# Side-chain replacements at a nanobody–CheD interface

The target was a probable chemoreceptor glutamine deamidase, CheD, from Betaproteobacteria. Its largely helical site mixes acidic side chains and arginines with aromatic and aliphatic ones, so a binder faces the problem of covering nonpolar surface without stranding nearby charges.

Target sequence: MRCSYGHAPLSFAEQDTIAKPAPPPAALGPTPFHDNRFDIEAVKLMPGEYFVTSRDMMLVTVLGSCVAACVRDRVTGVGGMNHFMLPDVARYPNSAETMPARFGEYAMDILIRRILRNGGRIENLEAKLFGAGNVLHQLTQADIGRKNAQFVRTWLARAEIPVVADDLLDQYPCRVHYFPHSGIALVKKLTRLQNDTIFERERELHQRLGRIGPQALDATPTPPAPPTPSGKQSG

Starting nanobody: QVQLVESGGGLVQAGGSLRLSCAASGSISNVFTEGWYRQAPGKQRELVAAIFFGGSTNYADSVKGRFTLSRDNAKNTVYLQMNSLKPEDTAVYYCNVLAKREYWGQGTQVTVSS

Structure prediction before any mutation:
């Protein structure tokens, strides 16, 4: 499985245009659909993807060791979510750059930039953080989840964006349903048989990041699986 | 009130080089990202290169290995060194800074003739 980042051409047009950057012809970014259970327009994010909206929508993702930063403007309701993974720096000891910082810097930059373009203001932003789990216990030397969590917290602190809720560093994958307009986030821990598929996806992603640089993360994502929502709410 | 001013654009033959500069007219605090975008006729504006506040860089695949982004902290200036230019690099190049708000330059034309 490959992670995908959007190279967002920035529209110089006015703030009234909520345009998602066109994906490369061989890759499709997240496409909105109607979710019958929640009766709402929704987007499911794969690793490397992000989405920003000013509408009342639901953003969904499944996280192992990856992080979702959920950011909204408390006044306008503009907000979004990303899904990114920082590579295991122990597997890249000769890198001239800190690869986790590069991937995370891009993921946070594009998310915040798109929120600002849709009318958000830095002083109104709040964040919720999910994931960064230690779901591959055999990768103990890297402590990937802890490093992911520390990176995102440091980035948000520099931006002066408060983290108002989090669920990080668990041993289970989780599914997040985030509603940027209201700020509600529902988190479900995935403890049953689907964990095997999620663990294999995590192992393959870690192996790909171990062999490739950050820019290869713009590759086409794997098709999503529909999740079962949980009732957990954070606020 | 703070303005980004680009310079260094122009006409160059394929295989040539240009160096773009971007200077801010005043101080911008809490900068997260500095970089360059470009927009070719009839195309959407795309990221060319960025420097993040931690010092790491990101380049579009189409320019990797040919373009180099650097920063002179003393002059508060960001540079884009463009080598081995191709006709498809022809575009208006825009300086961009992400901080508490997003700042754009007015753009500088780069034209690469065959």
């Amino acid at each position: 499985m490959r992670c995908s980042y959007g190279h967002a051409p920035l529209s110089f047009a006015e703030q009234d245009t909520i345009a998602k950057p066109a994906p490369p012809p061989a890759a499709l970014g997240p496409t909105p659909f109607h979710d019958n259970r929640f009766d709402i327009e929704a987007v499911k994010l794969m690793p490397g993807e992000y989405f920003v909206t000013s509408r009342d929508m639901m953003l969904v993702t499944v996280l192992g060791s990856c992080v979702a930063a959920c950011v909204r403007d408390r006044v306008t309701g503009v907000g979004g979510m990303n899904h990114f993974m920082l590579p295991d720096v122990a597997r890249y000891p000769n890198s001239a750059e800190t690869m986790p910082a590069r991937f995370g810097e891009y993921a946070m930059d594009i998310l915040i930039r798109r929120i600002l373009r849709n009318g958000g203001r830095i002083e109104n932003l709040e964040a919720k953080l999910f994931g960064a789990g230690n779901v591959l216990h055999q990768l103990t030397q890297a402590d990937i989840g802890r490093k992911n969590a520390q990176f995102v917290r440091t980035w948000l602190a520099r931006a002066e964006i408060p983290v108002v809720a989090d669920d990080l560093l668990d041993q289970y994958p989780c599914r997040v349903h985030y509603f940027p307009h209201s700020g509600i986030a529902l988190v479900k821990k995935l403890t049953r048989l689907q964990n095997d598929t999620i663990f294999e996806r995590e192992r393959e992603l870690h192996q790909r990041l171990g062999r490739i640089g950050p820019q290869a993360l713009d590759a086409t994502p794997t098709p999503p699986a529909p999740p079962t929502p949980s009732g957990k709410q954070s606020g | 009130q703070v303005q980004l001013v680009e310079s260094g654009g122009g006409l160059v033959q394929a295989g040539g080089s240009l160096r773009l500069s971007c200077a801010a007219s005043g101080s911008i605090s809490n900068v997260f990202t500095e970089g360059w975008y470009r927009q070719a006729p009839g195309k959407q504006r795309e990221l060319v290169a960025a420097i993040f506040f931690g010092g790491s860089t990101n380049y579009a695949d189409s320019v990797k290995g040919r373009f180099t982004l650097s920063r002179d902290n003393a002059k508060n200036t960001v540079y884009l060194q463009m080598n081995s230019l191709k006709p498809e690099d022809t575009a208006v190049y825009y300086c961009n800074v992400l901080a508490k708000r997003e700042y754009w330059g007015q753009g500088t034309q780069v034209t690469v003739s065959s």

All structures and changes in binding came from computation, not experiment. Numbering is sequential along each chain rather than following an antibody scheme. Every replacement was made in the nanobody, and each variant was compared with the reference, the best design up to that point.

## The Asp109 and Arg113 helix

Phe52 to Asn, in CDR2, gave a far poorer predicted binder. The ring had rested against CheD Glu105, Tyr106 and Asp109, whereas the amide reached only Glu105 in a shifted pose. A small polar group probably could not cover this stretch of helix.

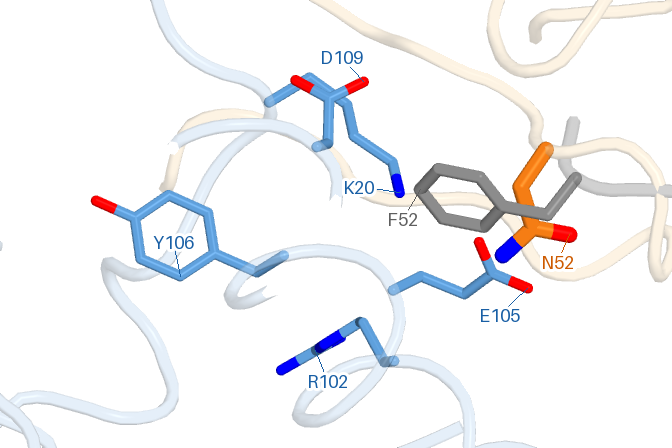
Phe52 to Asn (old side chain gray, new orange) near target Glu105, Tyr106 and Asp109 (blue). These views use one predicted model apiece and draw its polar contacts as dashes; the discussion ignores those that don't recur across predictions.

Asn96 to Phe, in CDR3, also scored far below the reference. Asn96 had hydrogen-bonded to target Arg113, which a phenyl ring cannot do. The variant could not be placed reliably, so blaming the lost bond or the added bulk remained an inference.

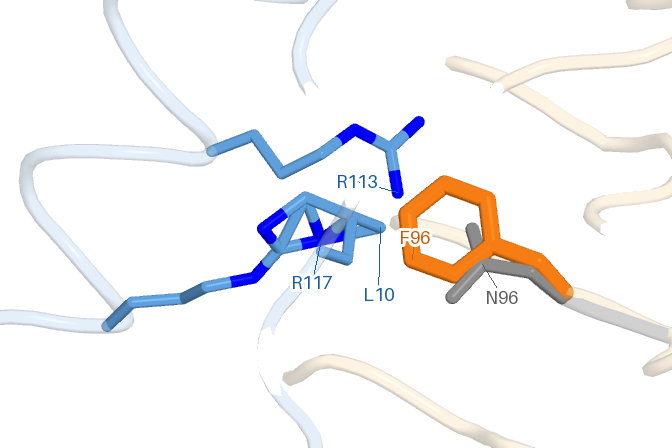
Asn96 to Phe, superposed on the reference pose, with target Leu10, Arg113 and Arg117.

Combining Ser56 to Thr, Leu98 to Ala and Arg101 to Gly ranked much worse. In the reference, Ser56 lay against target Arg102, Leu98 covered target Asp109 and Arg113, and Arg101 grazed target Leu116. Shortening Leu98 may have removed useful packing, but no dependable pose emerged and the three effects were inseparable.

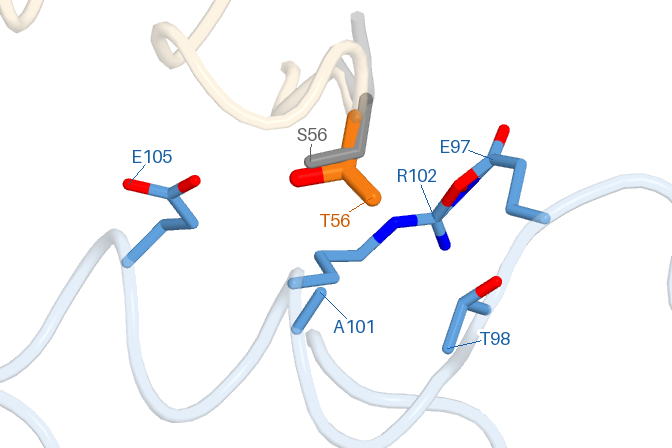
Ser56 to Thr, superposed on the reference pose, with target Ala101, Arg102 and Glu105.

## CDR2 and its neighbours

Phe52 to Leu ranked worse. Like asparagine, leucine kept only the contact with target Glu105. The binder moved, bringing Phe53 against target Ala159 and letting Ser56 and Asn58 hydrogen-bond to target Glu105 and Arg102, respectively. These gains apparently did not offset the lost coverage of CheD Tyr106 and Asp109.

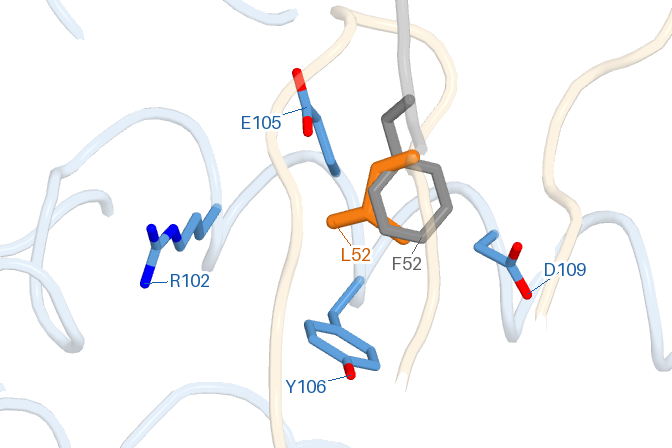
Phe52 to Leu with target Arg102, Glu105, Tyr106 and Asp109.

Tyr59 to Trp scored about level with the reference, which was retained. The tyrosine had only brushed target Gln215, and the tryptophan found no consistent partner after the pose shifted. This CDR2 position seemed peripheral.

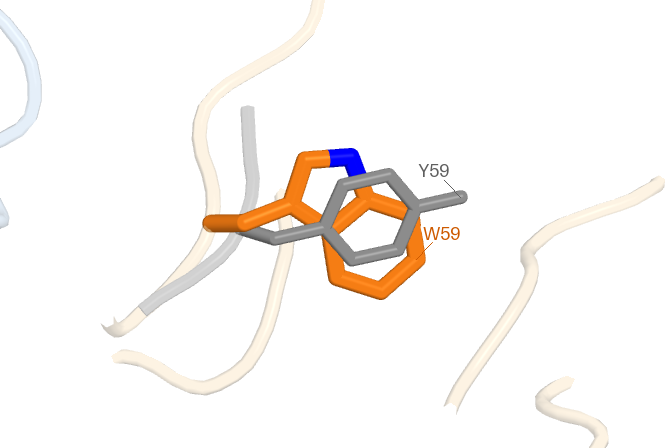
Tyr59 to Trp, with the old binder superposed on the new pose and no target residue near enough to draw.

Thr33 to Ala, Phe52 to Asn and Ala99 to Ile together made a much poorer predicted binder, with no trustworthy pose. Alanine lacked the hydroxyl with which CDR1 Thr33 could bond to target Asp109, while Ala99 had been only marginally near target Leu116 and Ile122. Asn52 had been costly alone, so the other replacements could not be judged.

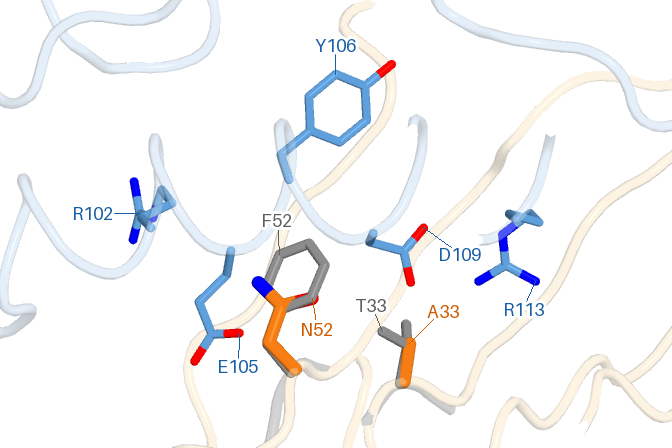
Phe52 to Asn and Thr33 to Ala, superposed on the reference pose, with target Glu105, Tyr106, Asp109 and Arg113.

## The arginine-bearing surface

A variant carrying Tyr59 to Asn, Asn96 to Phe and Leu98 to Lys scored far below the reference. Its placement was uncertain. Besides altering the peripheral Tyr59, it repeated the unfavorable Phe96 and put a positive charge where leucine had met target Asp109 and Arg113. Repulsion from that arginine was plausible but untested in isolation.

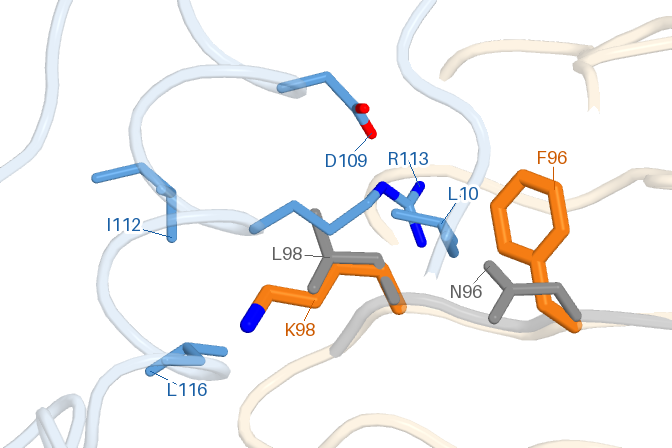
Leu98 to Lys and Asn96 to Phe, superposed on the reference pose, with target Asp109, Arg113 and Leu116.

Thr57 to Asp, Asn58 to Leu and Glu102 to Tyr jointly ranked far worse. In the altered pose, Asp57 preserved a backbone hydrogen bond to target Arg102, Leu58 met target Pro214, and Ser56 bonded to target Glu105. Tyr102 lay against target Arg113 and bonded to its backbone, but the glutamate's salt bridges to CheD Arg113 and Arg117 were gone. Losing that charge pairing was a likely, though unproven, cause.

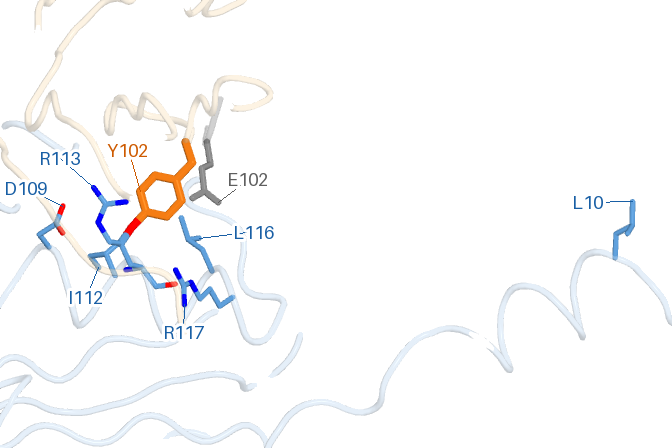
Glu102 to Tyr with target Arg113, Leu116 and Arg117.

## Packing around Tyr106 and Trp155

Phe32 to Leu, Phe52 to Leu and Thr57 to Ile together left the ranking essentially unchanged and were not kept. Leu32, in CDR1, exchanged target Ile122 for Arg158 while staying on Trp155 and Ala159. Ile57 lost the backbone bond to target Arg102, but the repositioned binder brought Asn30 to target Arg158 and Phe53 to target Thr154. This time Leu52 reached CheD Glu105, Tyr106 and Asp109, suggesting that coverage mattered more than aromaticity.

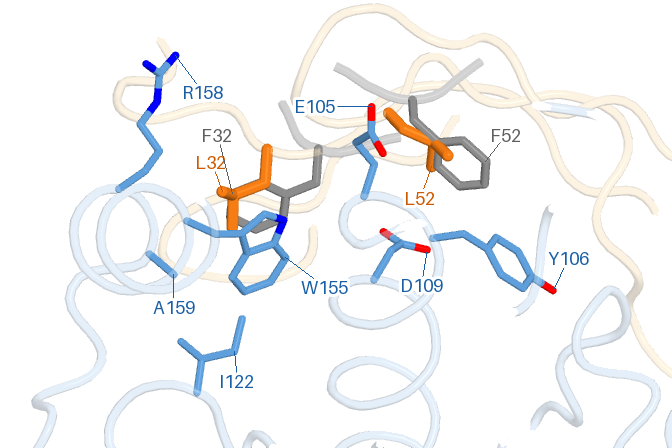
Phe52 to Leu and Phe32 to Leu with target Tyr106, Asp109, Trp155 and Arg158.

With Phe52 to Tyr, Leu98 to Asn and Lys100 to Met, the design fell far below the reference and had no credible pose. Polar groups entered two packing positions, 52 and 98, which may have disturbed their fit around target Asp109. Lys100 had merely skimmed target Leu116 and Ile122.

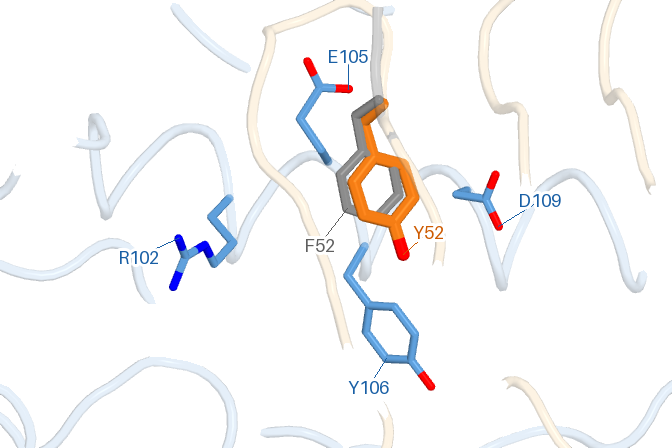
Phe52 to Tyr, superposed on the reference pose, with target Glu105, Tyr106 and Asp109.

Asn58 to Leu alone was a better predicted binder and became the reference. The asparagine had scarcely reached target Tyr106 and Gln215, whereas leucine settled against target Leu10 and Tyr106. The added nonpolar contact apparently outweighed Thr57's backbone bond to target Arg102, lost as the pose moved. The earlier setback with Leu58 therefore probably involved its companion replacements.

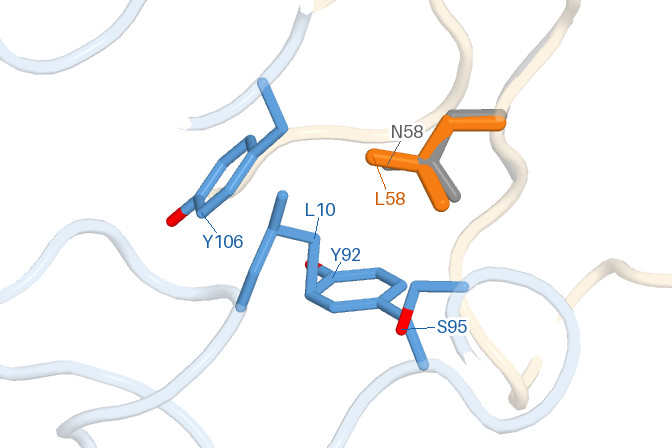
Asn58 to Leu, with the old binder superposed on the new pose, near target Leu10 and Tyr106.

## Around Arg158 and Glu105

On this Leu58 background, Val31 to Trp, Phe53 to Glu and Arg101 to Met ranked much worse. Val31 had bonded through its backbone to target Arg158, Phe53 had leaned on the same residue, and Arg101 had made little contact. Glutamate might have paired with that arginine, but it sacrificed a nonpolar ring while Trp31 added bulk. Without a reliable pose, the cause stayed unresolved.

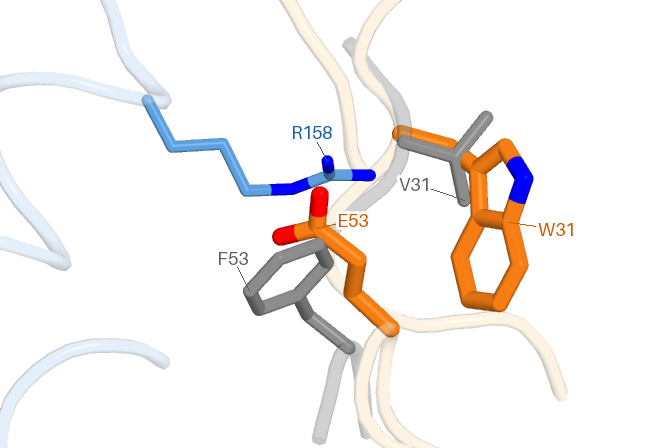
Phe53 to Glu and Val31 to Trp, superposed on the reference pose, with target Arg158.

Thr33 to Val, Ser56 to Glu and Tyr59 to Leu likewise scored far below the reference, with placement uncertain. Valine could not reproduce the threonine's hydrogen bond to target Asp109, and Glu56 put an acid where serine had bonded to target Glu105. Either could have contributed, while Tyr59 had no stable contact to lose.

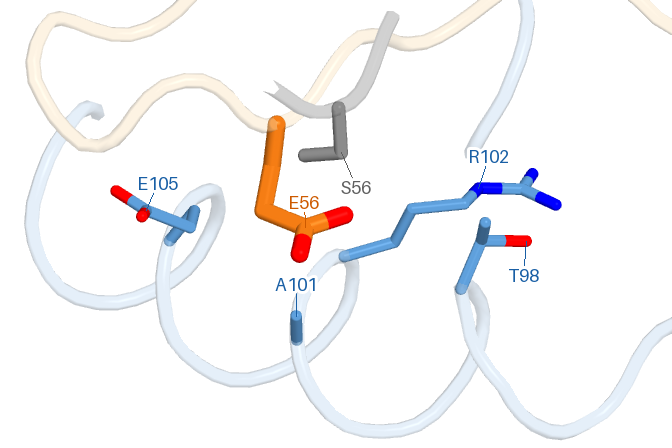
Ser56 to Glu with target Ala101, Arg102 and Glu105.

Phe32 to Leu, Phe53 to Leu and Gly54 to Leu together scored above the reference and were kept. Leu54 preserved the glycine's backbone bond to target Glu105 and added packing on CheD Glu105, Phe151, Thr154, Trp155 and Arg158. Leu53 extended from target Arg158 to Trp155 and Ala159, while Leu32 retained only Ala159 of those three. In the new pose, the backbones of Leu53 and Ser56 also bonded to target Glu105, although Leu98 left target Asp109 and Lys100 left target Ile122. Fuller coverage of the aromatic patch plausibly explained the gain, but no single replacement could be credited.

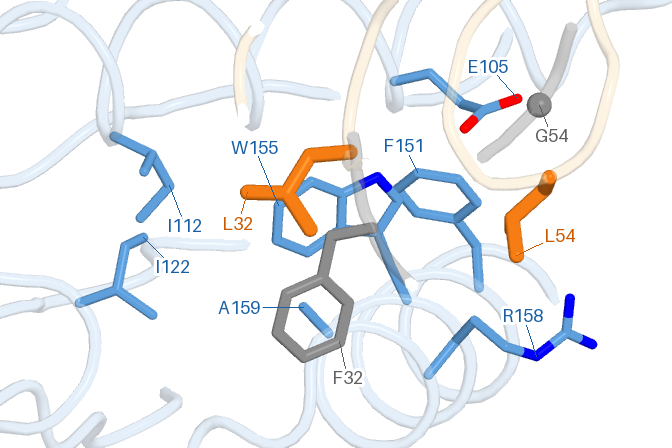
Gly54 to Leu and Phe32 to Leu with target Glu105, Phe151, Trp155, Arg158 and Ala159.

## What the site favored

The best design carried leucine at positions 32, 53, 54 and 58. It ranked far better than the starting nanobody, and its interface was modelled with confidence.

Final nanobody: QVQLVESGGGLVQAGGSLRLSCAASGSISNVLTEGWYRQAPGKQRELVAAIFLLGSTLYADSVKGRFTLSRDNAKNTVYLQMNSLKPEDTAVYYCNVLAKREYWGQGTQVTVSS

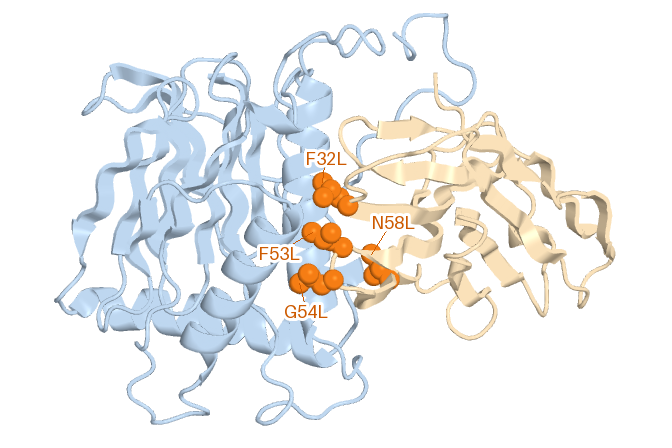
The final complex, with the target pale blue, the binder pale orange and side chains that differ from the start as orange spheres.

The predictions favored nonpolar bulk at binder positions 53 and 54, over the CheD Trp155 patch, and phenylalanine at 52, across CheD Glu105, Tyr106 and Asp109. They also favored leucine at 58, which finally rested on target Pro214. The accompanying polar contacts came from Thr33 to target Asp109, Ser56 and the CDR2 backbone to target Glu105, Asn96 to target Arg113, and an acidic Glu102 to target Arg113 and Arg117, with Leu98 packed alongside.

The clearest replacements to avoid were a small polar residue at 52 and phenylalanine at 96. Removing the hydroxyl at 33, the leucine at 98 or the charge at 102, or adding an acid at 53 or 56, was disfavored only in combinations and so remained less certain.